The target was the ArnR1-like winged helix-turn-helix domain-containing protein of a Thermoprotei archaeon.

Target sequence: MRMREKHRDVHVAYEILEAIRKRQIATVRQVIKDTGLSSRTVVDYVRWLEEKGWIISQLVGRSKLMMLTDEGEAILEKLAEIITQFRGR

Starting nanobody (the binder; both chains numbered sequentially): QVKLQESGGGLVQPGGSLRLSCASSVPVSRIVAMGWYRQAPGKQRELVAGIFLLGRIKYADSVKGRFTISRDDAKNTVFLQMNSLTTEDTAVYYCNARILEDDDVLDYWGQGTQVTVSS

All structures and binding effects described here were computed predictions rather than measurements.

The mutant I31L/D103G altered binder residues I31, in CDR1, which had no stable target contact, and D103, in CDR3. D103 lay against target R29 and hydrogen-bonded to S63 and, through its backbone, to T27. The predictions suggested that I31L/D103G left affinity about where it was. L31 also made no lasting contact, G103 kept only the backbone bond, and binder D104 lost its salt bridge to target R29. The starting design remained the running best.

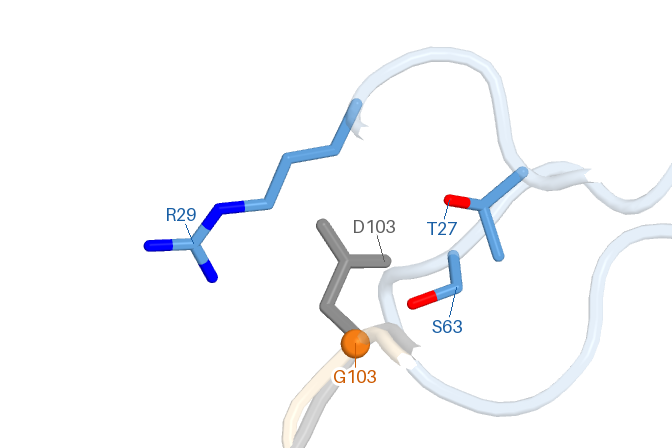
D103G near target T27, R29 and S63, with the old side chain gray, the new one orange and target residues blue. The close-ups each come from a single predicted structure, whose polar contacts are dashed; the text goes by what most predictions agree on, which may be fewer bonds.

D103G was then made alone, removing the binder side chain that reached target R29 and S63. This variant behaved in the model as a binder roughly equivalent to the running best and was not kept. The backbone bond to target T27 survived, while binder D104 traded its R29 salt bridge for contact with target Q30. The aspartate side chain at 103 appeared dispensable.

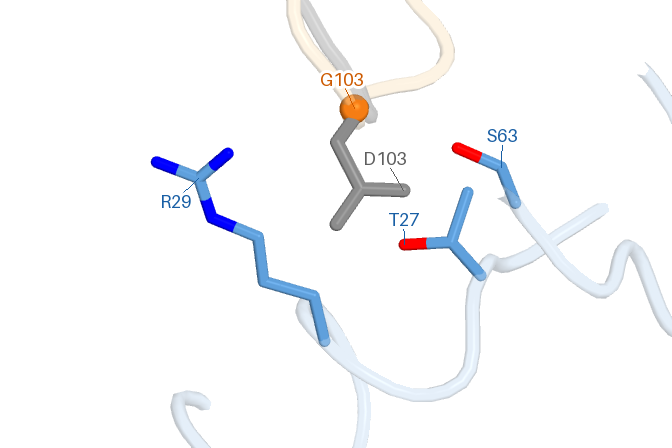
D103G with target T27, R29 and S63.

L100I changed a CDR3 leucine that rested on target V60 and S63. The mutant was predicted to bind about as strongly as the running best and was set aside. I100 touched the same residues, although binder D104 again lost its salt bridge. The site seemed to accept either aliphatic isomer.

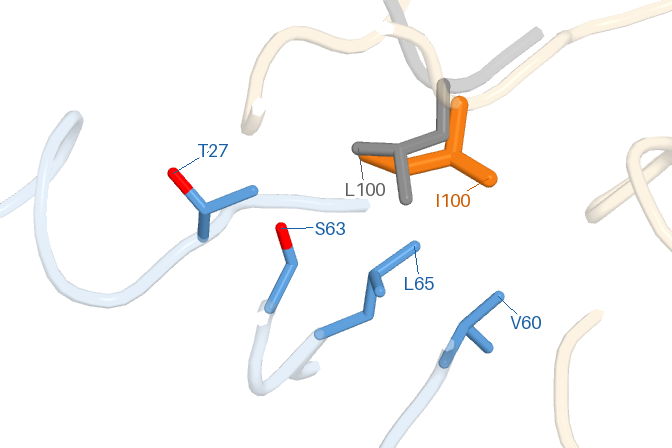
L100I with target T27, V60, S63 and L65.

A33P/F52M combined swaps at binder A33 in CDR1, which only grazed target I25, and F52 in CDR2, which lay against target I25 and M67. In this variant, the computed association was weaker than in the running best, and both swaps were dropped. P33 settled against I25, but M52 reached only M67. Binder V32 left target L65, and binder D103 lost its hydrogen bonds. Losing the aromatic ring may have mattered, but the swaps were not separated.

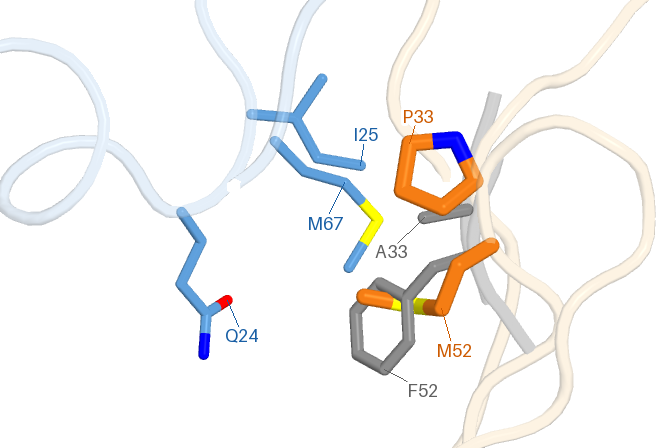
A33P/F52M with target Q24, I25 and M67.

R98K/V105P altered CDR3. Binder R98 had lain along target Q24, hydrogen-bonding to it and to the R23 backbone, while V105 had only brushed target I25, T27, Q30 and L65. Introducing the pair gave tighter predicted binding, and the mutant became the running best. K98 kept the Q24 interactions, lost the R23 bond and gained contact with I25, while P105 sat against I25 and L65. Binder D103 shifted its backbone bond from target T27 to S63, and binder D104 picked up T27 and Q30. Better coverage of nonpolar I25 was a plausible cause, though this mutant could not assign it to either swap.

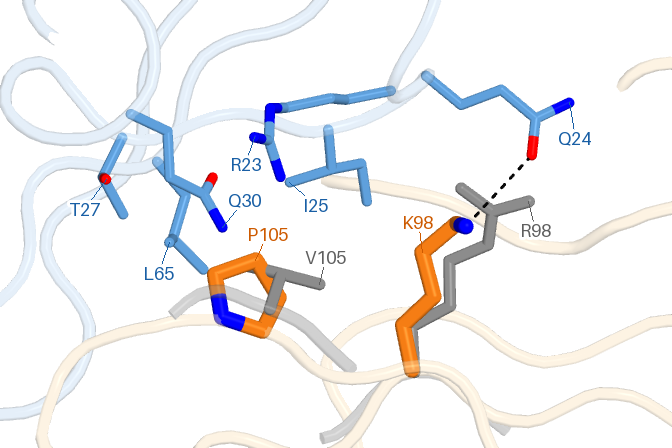
R98K/V105P with target R23, Q24, I25, T27, Q30 and L65.

F52P replaced the binder ring that covered target I25 and M67. It left the binder's modelled hold looser than that of the running best and was discarded. P52 touched only M67. Binder L53 came away from target I25, L65 and M66, while binder L54 moved onto I56, L65 and M67. Proline probably both uncovered I25 and reshaped CDR2.

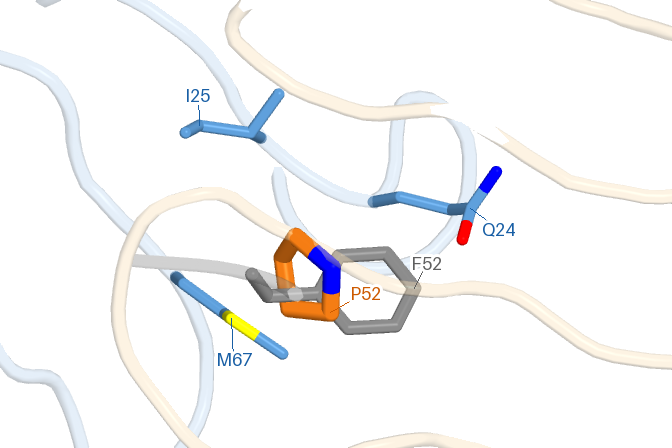
F52P with target Q24, I25 and M67.

F52H put a different ring in place of the same binder phenylalanine, beside target I25 and M67. According to the model, it lowered affinity, so F52 stayed. H52 retained both contacts, and the contact pattern alone did not explain the loss. A smaller, polar imidazole likely suited these greasy side chains less well, consistent with a preference for a large nonpolar ring in all the mutants at 52.

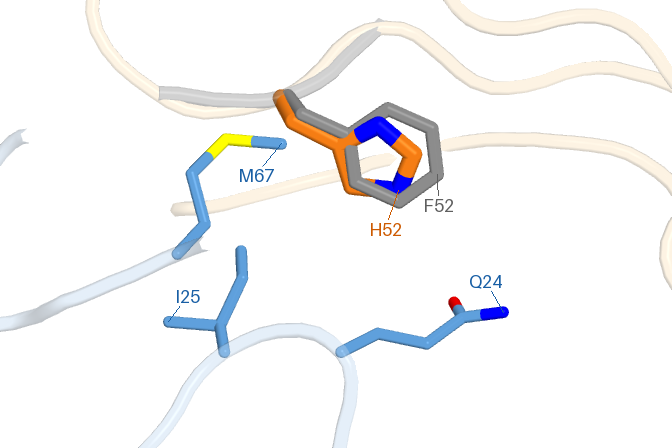
F52H with target Q24, I25 and M67.

D103N removed the charge from a binder residue that now touched target R62 and bonded through its backbone to S63. The variant behaved computationally much like the running best and was not adopted. N103 kept the backbone bond but not the R62 contact. As with glycine, the negative charge seemed to contribute little.

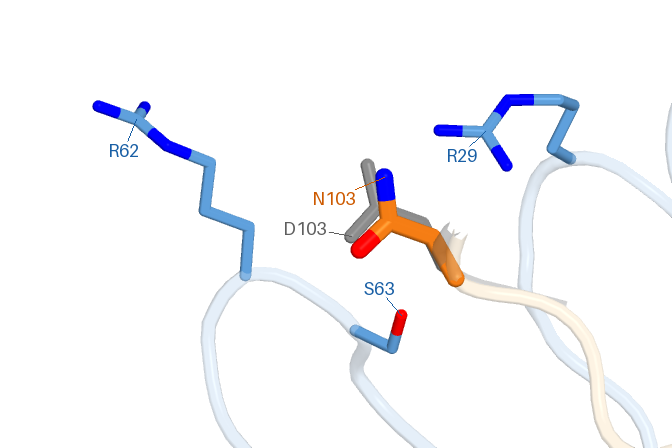
D103N with target R29, R62 and S63.

P105R exchanged the binder proline lying against target I25 and L65. This mutant was predicted to bind less strongly than the running best and was rejected. R105 kept those contacts, hydrogen-bonded to the R23 and I25 backbones, and bonded to Q30 through its own backbone. However, binder D103 lost its bond to target S63, and binder D104 lost T27 and Q30. The long side chain may have disturbed the neighboring loop at a cost that the added bonds did not repay.

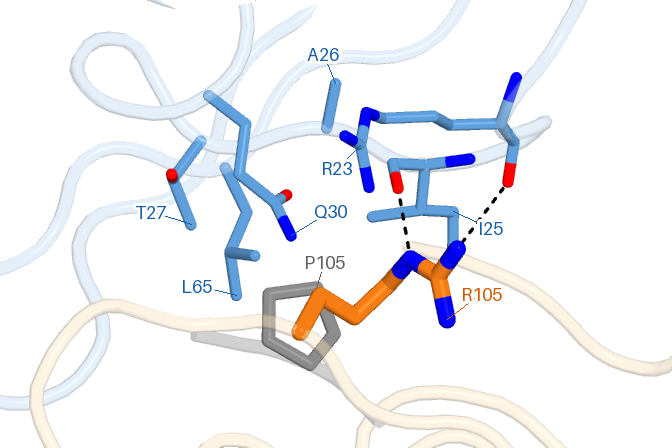
P105R with target R23, I25, A26, T27, Q30 and L65.

L53Q changed a CDR2 leucine nestled among target I25, L65, M66 and M67. In this variant, the modelled association was about as strong as in the running best, which was retained. Q53 touched only target V60, and binder Y37 and L54 lost their bonds to target Q24 and Q58. Meanwhile, binder K98 gained a bond to the target R23 backbone, and binder P105 one to Q30. These gains may have compensated, but the contacts did not clearly explain why so much nonpolar packing could be spared.

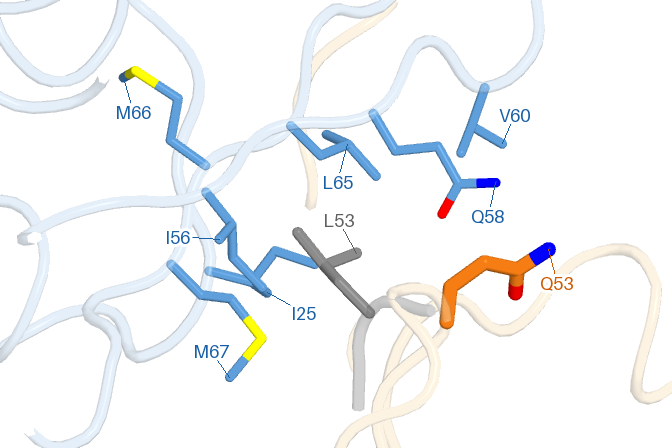
L53Q with target I25, I56, Q58, V60, L65, M66 and M67.

L54Y replaced a CDR2 leucine that touched target Q58 and bonded to it through the binder backbone. With this swap, the calculations showed tighter binding, and it was carried forward in the new running best. Y54 lay along the target strand at I56, S57 and Q58 and hydrogen-bonded to the S57 backbone. Binder K98 and P105 gained bonds to target R23 and Q30, and binder Y37 lost its bond to Q24. Those same shifts had accompanied L53Q without benefit, so tyrosine itself was the likelier cause, offering a broad ring to cover the strand and a hydroxyl capable of bonding to it.

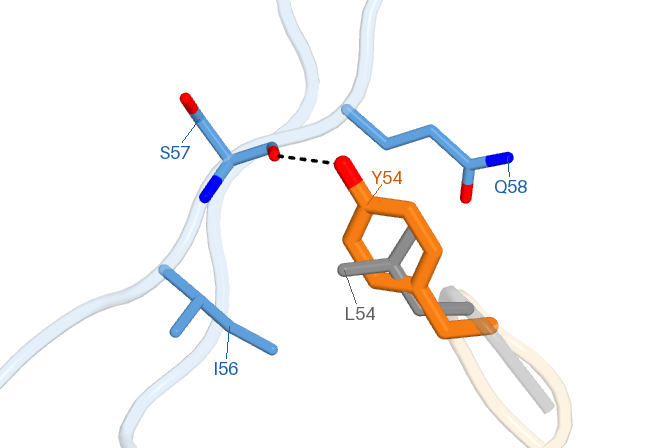
L54Y with target I56, S57 and Q58.

L100I/D103F altered binder L100, now against target V60 and L65, and D103, whose backbone bonded to target S63. The pair left the predicted hold on the target essentially as it was, and neither swap was kept. I100 preserved the leucine's contacts, and F103 kept the backbone bond while adding contact with target R62. Position 103 had now tolerated very different side chains, suggesting that it acted mainly through its backbone.

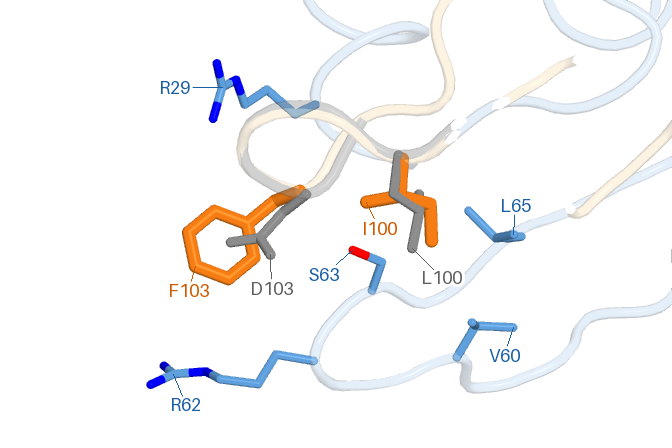
L100I/D103F with target R29, V60, R62, S63 and L65.

K98W replaced the binder lysine that lay along target Q24 and I25 and bonded to the R23 backbone. The swap appeared to lower computed affinity, and K98 was retained. W98 contacted target I25, T27 and L65, abandoning R23 and Q24. Binder L100 left target L65, and binder D102 and D103 lost their backbone bonds to target R29 and S63, although D103 found another with R62. The bulky indole probably could not reproduce the polar contacts of a slender basic side chain and also displaced CDR3.

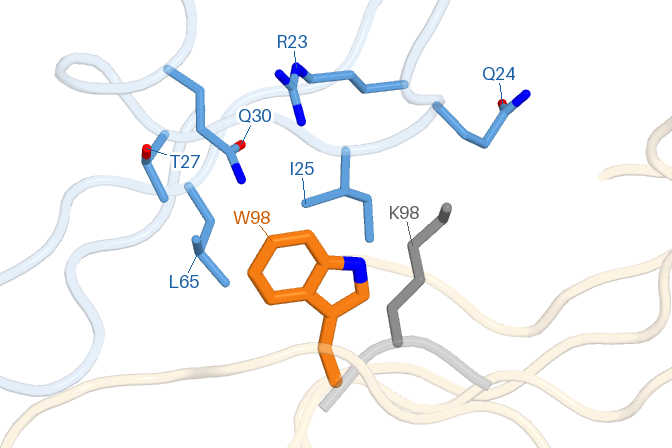
K98W with target R23, Q24, I25, T27, Q30 and L65.

L100H swapped the binder leucine adjoining target V60 and L65. The variant behaved in the predictions as a poorer binder than the running best and was dropped. H100 stayed against V60 and hydrogen-bonded to its backbone, but no longer reached L65. Binder D102 lost its bond to target R29, and binder P105 lost its I25 contact and Q30 bond. Since isoleucine had been tolerated, the site likely favored aliphatic packing over an extra polar bond.

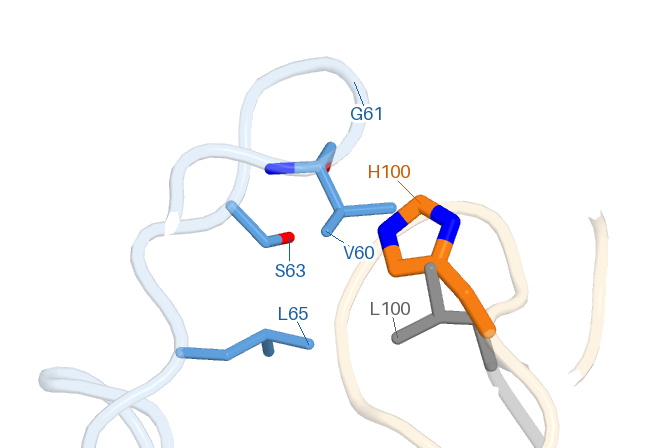
L100H with target V60, G61, S63 and L65.

D102N/P105F changed binder D102, whose backbone bonded to target R29, and P105, which touched target I25, Q30 and L65 and bonded to Q30. The mutant was predicted to bind far less strongly than the running best and was discarded. N102 hardly reached R29, and F105 spread over I25, A26, T27 and L65 without the Q30 bond. Binder K98 lost its bond to target R23, and binder D104 lost both its T27 bond and its R29 salt bridge. Crowding at 105 would agree with the arginine result, although neither swap was tested alone.

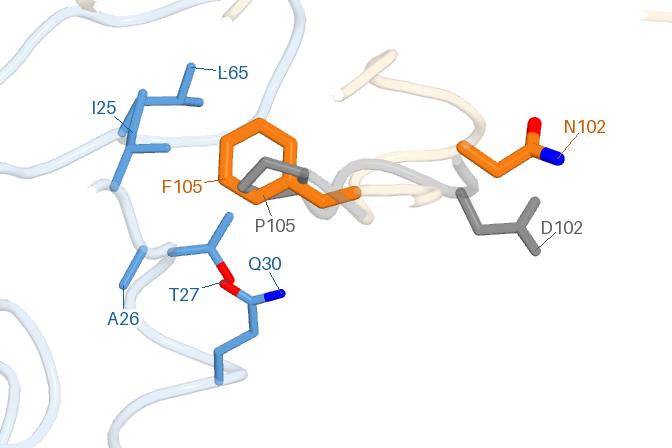
D102N/P105F with target I25, A26, T27, Q30 and L65.

V32F enlarged a CDR1 valine that rested on target L65. In this variant, the computed association was much weaker than in the running best, so V32 stayed. F32 reached both I25 and L65, but binder K98 lost its I25 contact and R23 bond, and binder D102 lost its bond to target R29. The ring seemed to compete with K98 for room over I25, so added nonpolar bulk came at the expense of existing interactions.

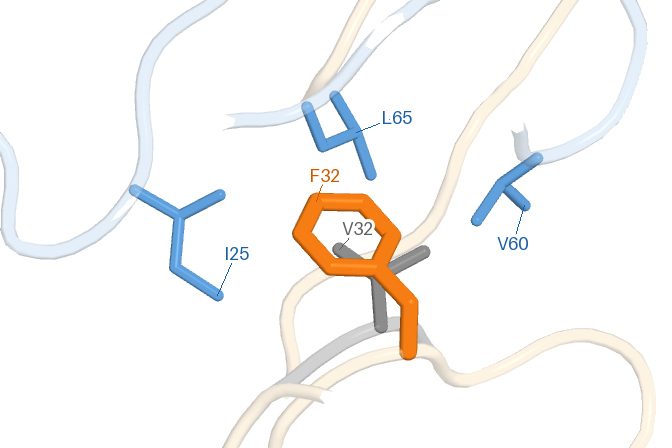
V32F with target I25, V60 and L65.

D102G removed the side chain of the CDR3 residue whose backbone bonded to target R29. Introducing it left predicted binding roughly steady, and it was not carried forward. G102 lost that bond and merely skimmed target S63, while binder P105 slipped off target I25. Position 102 thus appeared to matter little, which pointed to P105F as the likelier source of the loss in D102N/P105F, without proving it.

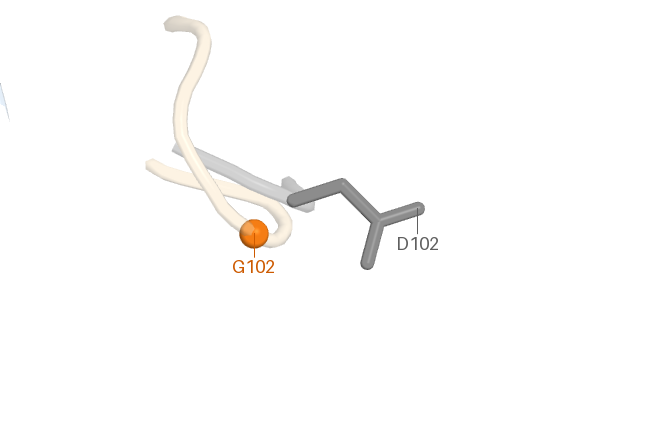
D102G, with no target residue near enough to be drawn.

P105V restored the original binder residue in place of the proline that touched target I25, Q30 and L65. It left the modelled hold tighter than that of the running best and was adopted. V105 kept the L65 contact and the backbone bond to Q30. Binder D103 returned to target T27 and R29, binder L100 regained target S63, and binder D104 gave up its T27 bond. Valine probably stayed compact enough for the site while freeing the backbone from proline's constraint. The result also suggested that R98K had supplied the earlier gain of R98K/V105P, although the background now included Y54.

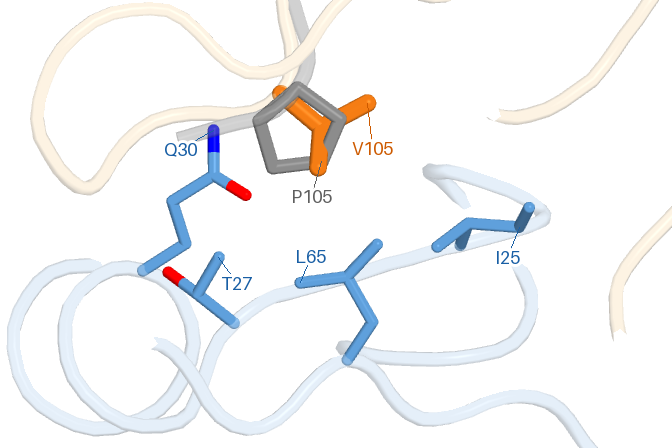
P105V with target I25, T27, Q30 and L65.

The best design overall differed from the start only by L54Y/R98K. It was predicted to bind far better, with a confidently modelled interface.

Final sequence: QVKLQESGGGLVQPGGSLRLSCASSVPVSRIVAMGWYRQAPGKQRELVAGIFLYGRIKYADSVKGRFTISRDDAKNTVFLQMNSLTTEDTAVYYCNAKILEDDDVLDYWGQGTQVTVSS

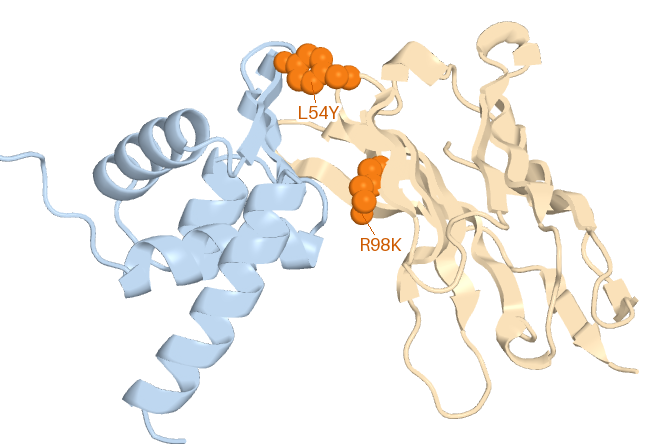
The whole final complex, with the target pale blue, the binder pale orange and the side chains that differ from the start as orange spheres.

Overall, the predictions favored a binder that covered the target's nonpolar I25, V60, L65 and M67 with closely fitting side chains and hydrogen-bonded around that patch. On the binder, the preferred residues were a large nonpolar ring at 52 (phenylalanine) over I25 and M67, tyrosine at 54 along I56 to Q58, and a slender lysine at 98 beside R23 to I25. Leucine or isoleucine suited binder position 100, against V60 and L65, and compact valines suited 32 and 105, beside L65. Binder R56 touched target I56, binder K58 formed a salt bridge with target E73, and binder D104 formed one with target R29, but these positions were never varied. Binder 102 and 103 were permissive, and 53 tolerated glutamine despite its extensive packing. The predictions disfavored bulky side chains at binder 32, 98 and 105, histidine at 52 or 100, and proline at 52 or, relative to valine, at 105. New contacts were generally not worth having when they displaced neighboring CDR3 interactions.